The starting design was a helical minibinder of 82 residues, modelled against a bacterial toxin of the RelE/ParE family, from a type II toxin-antitoxin system. Every structure and outcome described here was computed, and none came from a binding measurement.

Target sequence: MAEVSIRFHPLAAEEAEAARSWYFQRNASLSDAFLQELDVAVRNIAEGPERWPSFHSRFRRYLLRRFPFSVVYRSKGAVIEVLAVAHHRRKPGYWRDR

Starting design: DPEVEAEFFEKILGMSKNEMKDFAKKVKEELKNNPKYKKYYKKFKKAIKKGDKDKMFKVFNELLPLWDDPELAKLMLKVAKQ

Predicted structure:
Amino acid sequence: MAEVSIRFHPLAAEEAEAARSWYFQRNASLSDAFLQELDVAVRNIAEGPERWPSFHSRFRRYLLRRFPFSVVYRSKGAVIEVLAVAHHRRKPGYWRDR
Amino acid sequence: DPEVEAEFFEKILGMSKNEMKDFAKKVKEELKNNPKYKKYYKKFKKAIKKGDKDKMFKVFNELLPLWDDPELAKLMLKVAKQ
């Protein structure tokens, strides 16, 4: 069985941390709920990276259920690159040059 | 007020499906005649119709960055006290 590895682009990691911090400033439990959904998203992507909708040709997008964020990623063999943890109000495709 | 805000979010996180539906309906009605928030009114209406607690919470989370608007902040606190 091929194991899939997940790698975050540094700017995607910054986006995840920024979101965590923003929610934490409102309520710690809200921040925990966001992180839990992000963790579930990463696991679901790793389990079946081709399961989720194509997005801008070579990318795929996993939508969080309760938060207006998407995990934008692409597959390169056994490696999955998370390019963005993108708030839905951000300009579509801003992460393309990452 | 950060303490009031934090208590409010804790309450929302603990809501049952029926409680969330009642809350979402109250927010929706407060947005009904405000053109500034028309798209959120439509999103709440759709989520309530589907009875999807997670979608209602998601729409609420879409509003959160707009709480810098004092009008919206007053509206949300008003609904929280009902």

The binder rested on the toxin mainly through two helices. On helix 1, Phe9 lay against the target's Arg26 and Asn27, and Leu13 against its Ser29 and Leu30, while Ala6 and Glu10 supplied hydrogen bonds. On helix 4, Asp54, Phe57, Lys58, Asn61 and Glu62 lined the target loop running from Arg65 to Pro68, and the binder's Leu64 reached the target's Trp22. Each trial made one or two swaps in the best design so far, called the parent, and was judged against it.

The first trial changed the binder's phenylalanine 9 to glutamate and produced a large predicted loss. The ring had rested on the target's Arg26 and Asn27, and without it the binder could not be placed reliably. Glutamate might seem a natural partner for arginine, but its charge apparently could not replace a broad nonpolar surface.

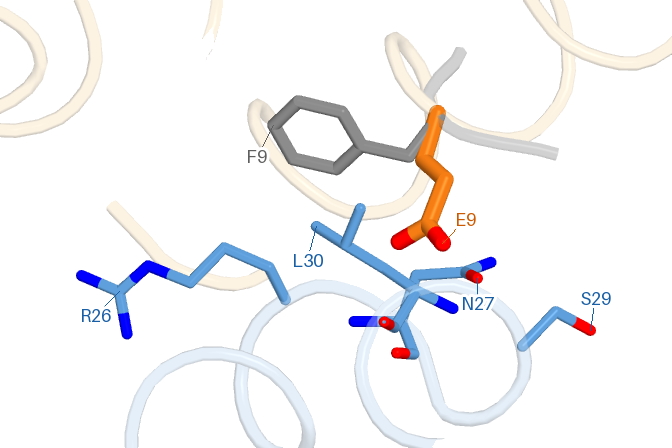
Phenylalanine 9 to glutamate, overlaid on the parent's pose, with the old side chain gray, the new one orange and target residues Arg26, Asn27, Ser29 and Leu30 blue. Here and below, any dashes link polar atoms that lie close in one sampled model; the text goes by what most predictions agree on, which may be fewer bonds.

In trial 2, swapping leucine 13 to glutamate made the design far inferior by the score. Leucine had covered the target's Ser29 and Leu30, and the variant had no dependable binding mode. Burying a carboxylate against Leu30 would strip away its water with little in return, a likely reason for the loss.

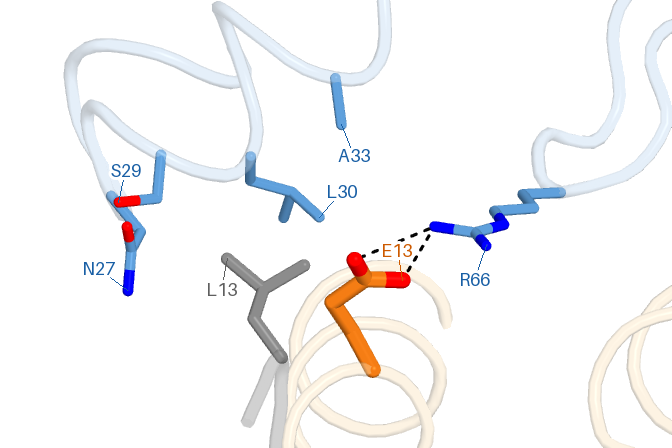
Leucine 13 to glutamate, near the target's Asn27, Ser29 and Leu30.

Trial 3 combined tyrosine 40 to phenylalanine with phenylalanine 57 to proline, for a large predicted loss. The first swap removed the hydroxyl of a residue that had hydrogen-bonded to the target's Arg89. The second removed a ring lying against the target's Leu30 and Arg66 and put a common helix breaker into helix 4. Proline seemed the likelier culprit, but the complex was too uncertain to interpret and neither swap was tested alone.

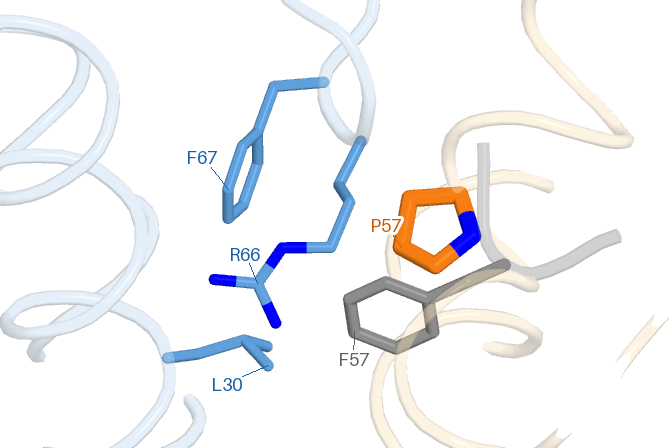
Phenylalanine 57 to proline, with the target's Leu30, Arg66 and Phe67.

Changing glutamate 5 to valine in trial 4 brought a predicted gain. Glutamate had only grazed the target's Arg26, whereas valine settled against it. Nearby, the binder's Phe9 lost contact with Arg26, and its Leu64 gained contacts with the target's Tyr23 and Arg26. Arginine carries its charge on a hydrocarbon stalk, and this one seemed to serve well as a packing surface. The Val5 design became the parent.

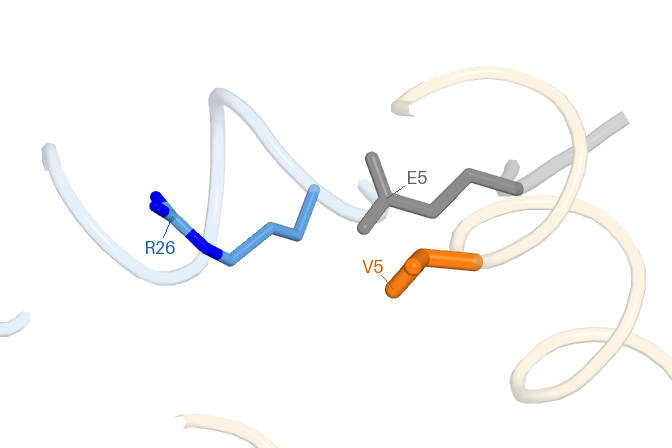
Glutamate 5 to valine, beside the target's Arg26.

Trial 5 paired proline 2 to tyrosine with lysine 58 to arginine, and the result was far inferior by the score. The binder's Pro2 had hardly reached the target's Arg26, but its Lys58 had lain along Arg66 and Phe67 and hydrogen-bonded to the backbone of the target's Leu64. Arginine keeps the charge, though its wider tip may have fitted poorly. With two swaps and no trustworthy model of the complex, the cause stayed open.

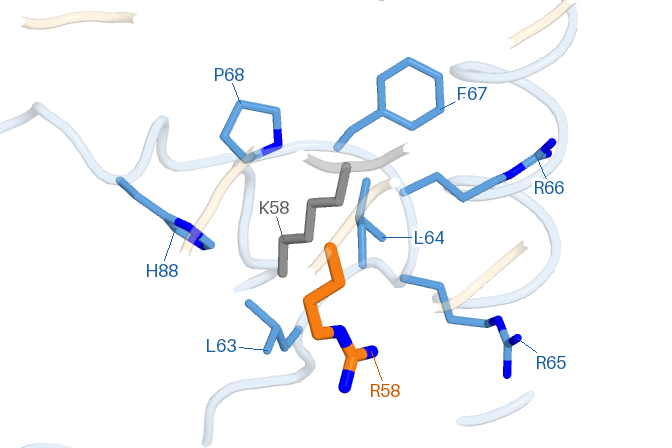
Lysine 58 to arginine, with target residues Leu63 to Pro68 and His88.

A large predicted loss followed in trial 6 from alanine 6 to histidine together with aspartate 54 to isoleucine. The binder's Ala6 had made a backbone hydrogen bond to the target's Asn27, a close approach that may have left little room for a ring. Its Asp54 had touched the target's Arg65 and Arg66, forming a salt bridge with Arg65 that isoleucine cannot make. Either swap might explain why the variant found no convincing position.

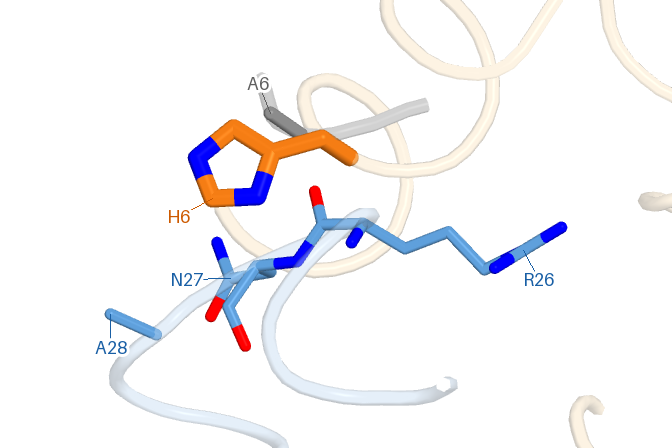
Alanine 6 to histidine, overlaid on the parent's pose near the target's Arg26, Asn27 and Ala28.

Trial 7 shortened glutamate 10 to aspartate, which proved superior by the score. Glutamate had hydrogen-bonded to the target's Asn27 and Ser29, while aspartate kept only the bond to Asn27, so the contacts alone did not explain the gain. Perhaps the shorter side chain gave up less freedom on being held in place. Asp10 joined Val5 in the parent.

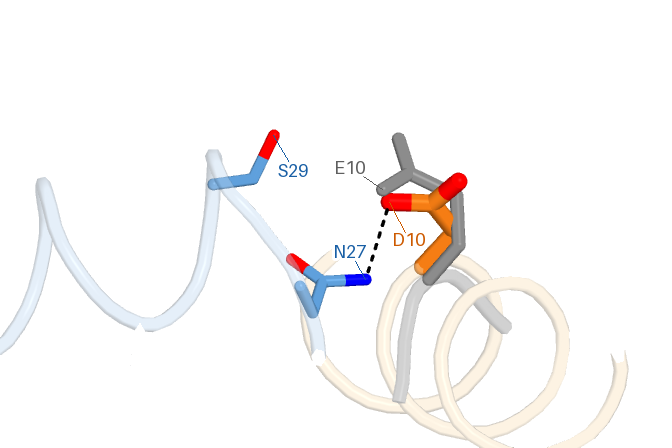
Glutamate 10 to aspartate, with the target's Asn27 and Ser29.

Swapping lysine 58 to valine in trial 8 gave a predicted loss. Valine still touched the target's Arg66, but lost both the contact with Phe67 and the hydrogen bond to the backbone of the target's Leu64. A new contact between the binder's Asn61 and the target's Pro68 did not make up the difference. Valine was probably too short to span this part of the loop.

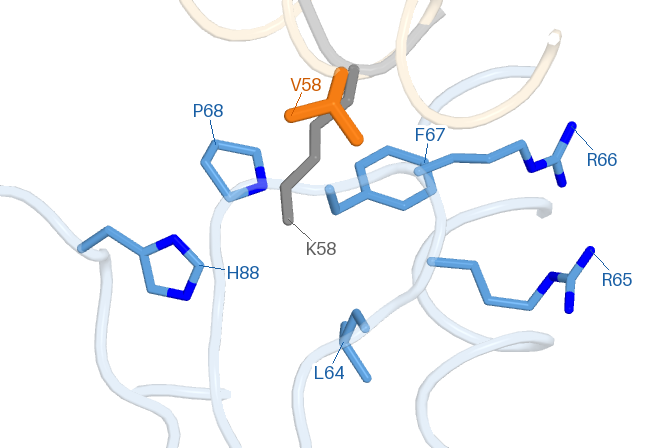
Lysine 58 to valine, near the target's Leu64, Arg66, Phe67 and Pro68.

Trial 9 lengthened aspartate 54 to glutamate and was far inferior by the score. Aspartate had formed the salt bridge to the target's Arg65 while fitting against Arg65 and Arg66. Although the charge was unchanged, the variant could not be positioned with any certainty. This suggested that the site depended on the reach and shape of the acid as well as its charge.

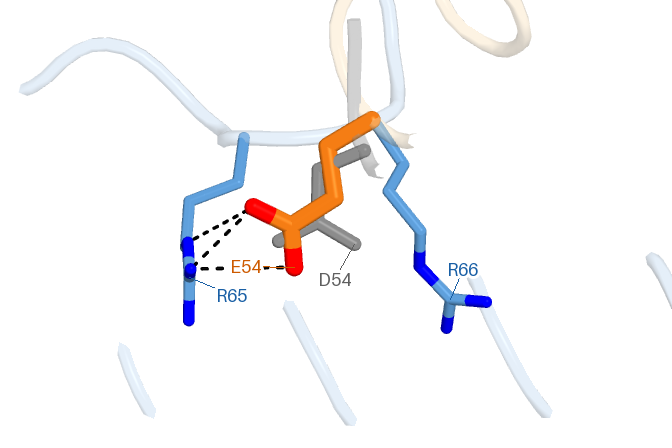
Aspartate 54 to glutamate, beside the target's Arg65 and Arg66.

In trial 10, lysine 58 to tyrosine yielded a predicted gain. Tyrosine gave up the hydrogen bond to the backbone of the target's Leu64, but kept the contacts with Arg66 and Phe67, extended them to Pro68 and His88, and hydrogen-bonded to His88. A broad ring with a polar tip appeared to suit this surface, covering residues that valine had missed. Tyr58 was carried forward.

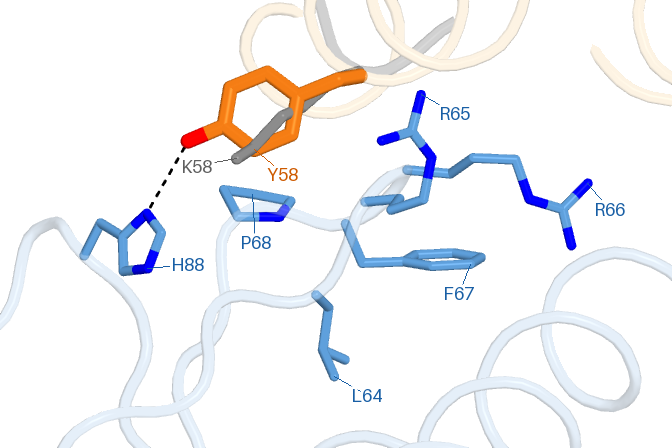
Lysine 58 to tyrosine, with the target's Arg66, Phe67, Pro68 and His88.

Trial 11 repeated phenylalanine 9 to glutamate on the current parent, and the predicted loss was again large. The ring now lay against the target's Asn27 and Leu30, and replacing it once more left the arrangement of the complex unresolved. The intervening gains had evidently not made this nonpolar contact dispensable.

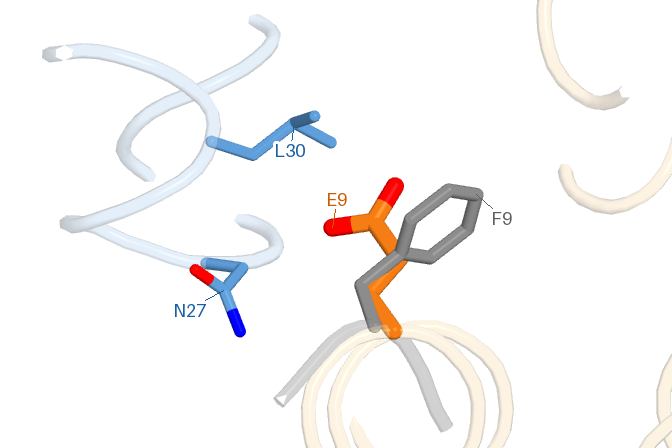
Phenylalanine 9 to glutamate, overlaid on the parent's pose beside the target's Asn27 and Leu30.

Asparagine 61 to threonine and leucine 72 to phenylalanine, made together in trial 12, were superior by the score. Like asparagine, threonine hydrogen-bonded to the backbone of the target's Arg66 and touched Phe67. Binder position 72, on helix 5, had no lasting target contact before or after, and the binder's Glu62 lost its packing against the target's Pro68. These contacts offered no clear explanation, and neither swap could be credited alone. Both passed into the parent.

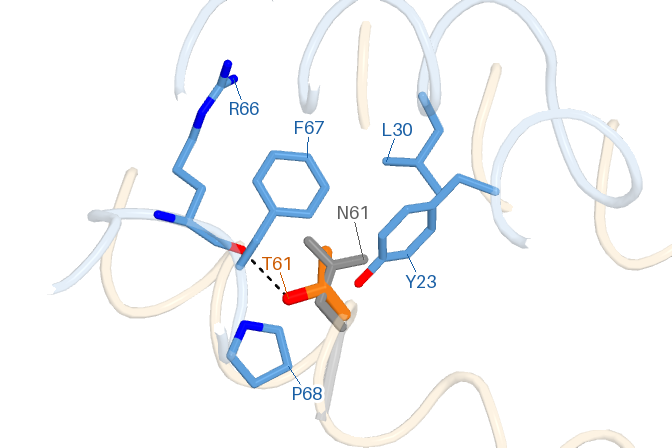
Asparagine 61 to threonine, among the target's Tyr23, Leu30, Arg66, Phe67 and Pro68.

Trial 13 changed leucine 13 to serine, at a large predicted loss. Where leucine had covered the target's Ser29 and Leu30, serine made no persistent contact. Because serine is uncharged, the earlier result with glutamate probably reflected missing nonpolar bulk as well as any cost of burying a charge.

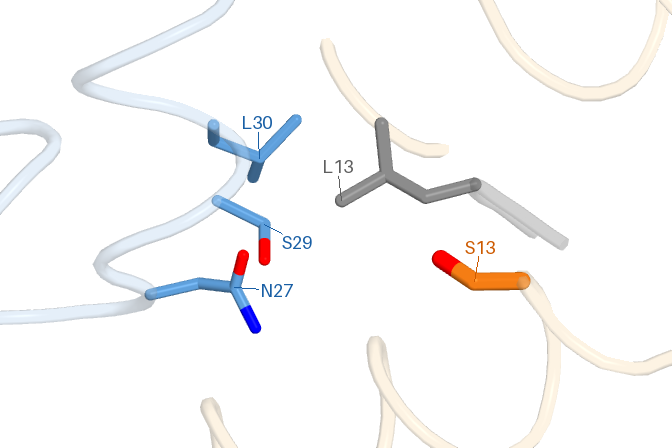
Leucine 13 to serine, with the target's Asn27, Ser29 and Leu30.

Trial 14 coupled leucine 13 to valine with tyrosine 58 to glutamate and came out far inferior by the score. Valine reached the target's Ser29 but no longer Leu30. Glutamate stayed against the target's Arg66 and Phe67 but lost Pro68 and His88, including the hydrogen bond. Both interface helices thus gave up contacts, and their shares of the loss could not be separated.

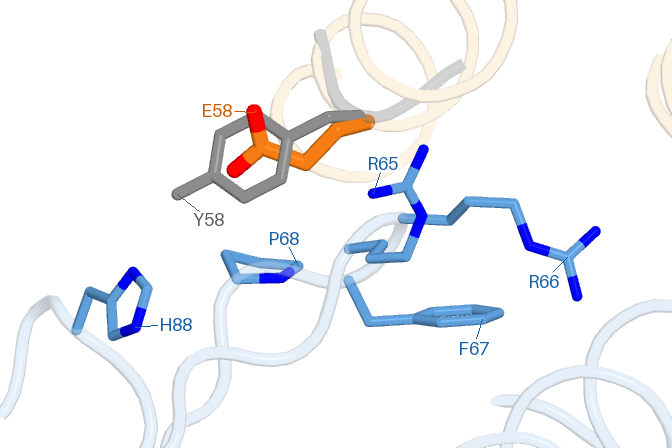
Tyrosine 58 to glutamate, near the target's Arg66, Phe67, Pro68 and His88.

With leucine 13 to asparagine, trial 15 gave another large predicted loss. Asparagine is close to leucine in size and branching, yet no reliable complex emerged. Its polar amide was presumably a poor partner for the target's Leu30, suggesting that the position needed hydrophobic character as well as reach.

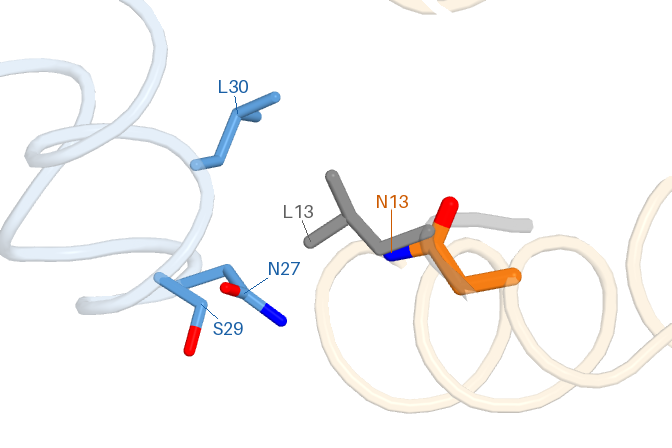
Leucine 13 to asparagine, overlaid on the parent's pose with the target's Asn27, Ser29 and Leu30.

In trial 16, phenylalanine 57 to histidine left the design far inferior by the score. The phenyl ring had lain against the target's Leu30 and Arg66, and with a smaller, more polar ring the binder's placement became doubtful. Histidine lacks the backbone constraint of proline, so this single swap pointed to the value of the phenylalanine side chain itself.

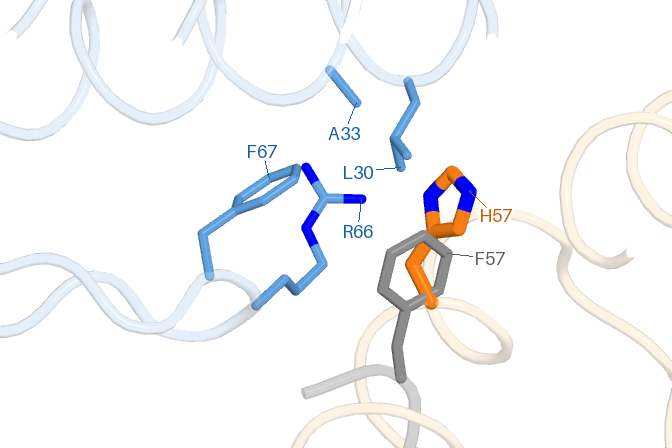
Phenylalanine 57 to histidine, among the target's Leu30, Ala33, Arg66 and Phe67.

Trial 17 changed valine 5 to glutamate and asparagine 34 to serine, resulting in a predicted loss. Binder position 34, in a loop, had no regular target contact in either form. This time Glu5 lay against the target's Arg26 and formed a salt bridge with it, while the binder's Asp52 and Asp68 gained bridges to the target's Arg65 and Arg26, respectively. However, the binder's Leu13 slipped off the target's Leu30. Exposed salt bridges compete with water and may have been worth less than that packing. The outcome agreed with trial 4, although an effect of the serine could not be excluded.

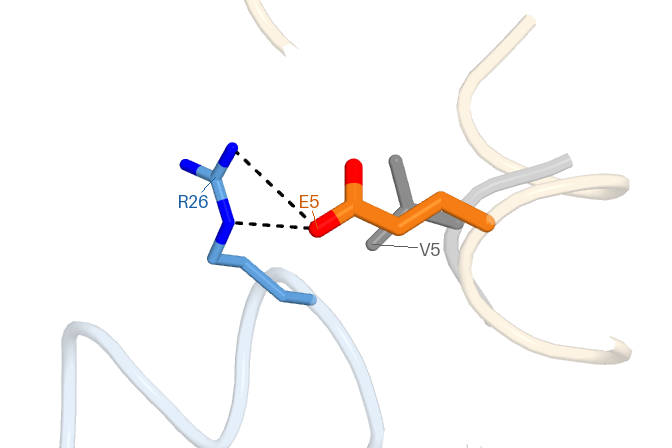
Valine 5 to glutamate, beside the target's Arg26.

Swapping asparagine 18 to aspartate in trial 18 left the score essentially level. Neither side chain, on the binder's helix 2, kept up any contact with the target, which plausibly explained why the added charge mattered so little. The parent retained Asn18.

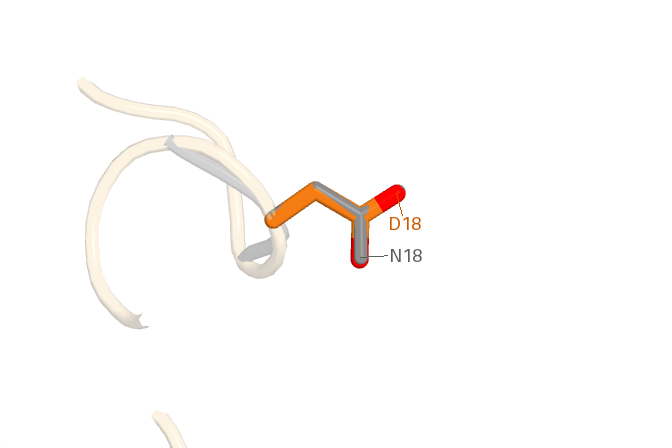
Asparagine 18 to aspartate, with no target residue near enough to be drawn.

Trial 19 changed glutamate 62 to glutamine and produced a large predicted loss. Glutamate had only brushed the target's Pro68, so direct contacts did not explain why the variant could no longer be placed reliably. A longer-range attraction between the acid and the target's arginines was one possibility.

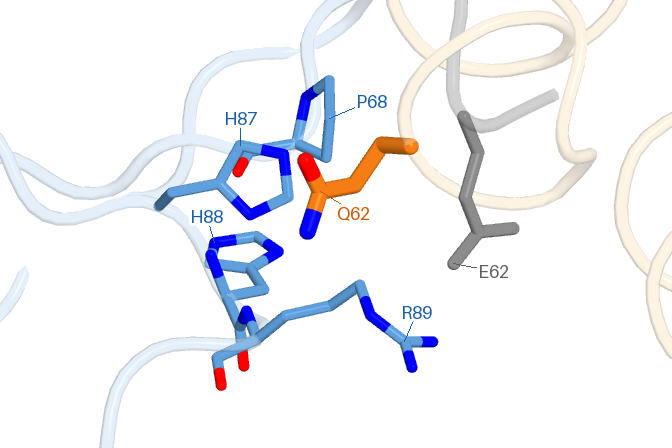
Glutamate 62 to glutamine, overlaid on the parent's pose near the target's Pro68, His87, His88 and Arg89.

The best design overall was therefore the one from trial 12, carrying Val5, Asp10, Tyr58, Thr61 and Phe72. It was far superior to the starting design by the score, and its interface was predicted with confidence.

Final design: DPEVVAEFFDKILGMSKNEMKDFAKKVKEELKNNPKYKKYYKKFKKAIKKGDKDKMFYVFTELLPLWDDPEFAKLMLKVAKQ

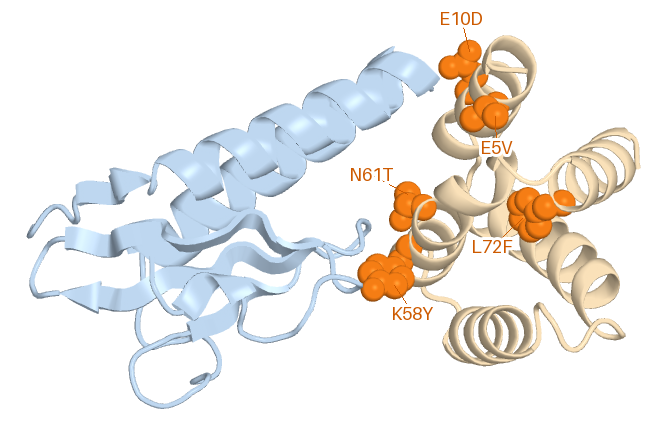
The whole final complex, with the target pale blue, the binder pale orange and the side chains that differ from the start shown as orange spheres.

Against this target, the predictions favored a nonpolar cluster around Leu30, supplied by the binder's Phe9, Leu13 and Phe57. Helix 1 did best with valine at position 5 against the target's Arg26, and with Ala6 and the short acid Asp10 hydrogen-bonded to its Asn27. On helix 4, the preferred residues were aspartate at 54 to pair with the target's Arg65, and tyrosine at 58 to cover Arg66, Phe67 and Pro68 while bonding to His88. The binder's Thr61, adopted only together with Phe72, maintained a hydrogen bond to the target's backbone, and its Leu64, never varied, lay against the target's Trp22, Tyr23 and Arg26.

The predictions argued against polar or charged replacements at binder positions 9, 13 and 57, a short side chain at 58, a longer acid at 54 and removal of the charge at 62. Although the site was rich in arginine, extra salt bridges did not ensure a predicted gain, and the favored designs placed their acids precisely while keeping the nonpolar packing intact.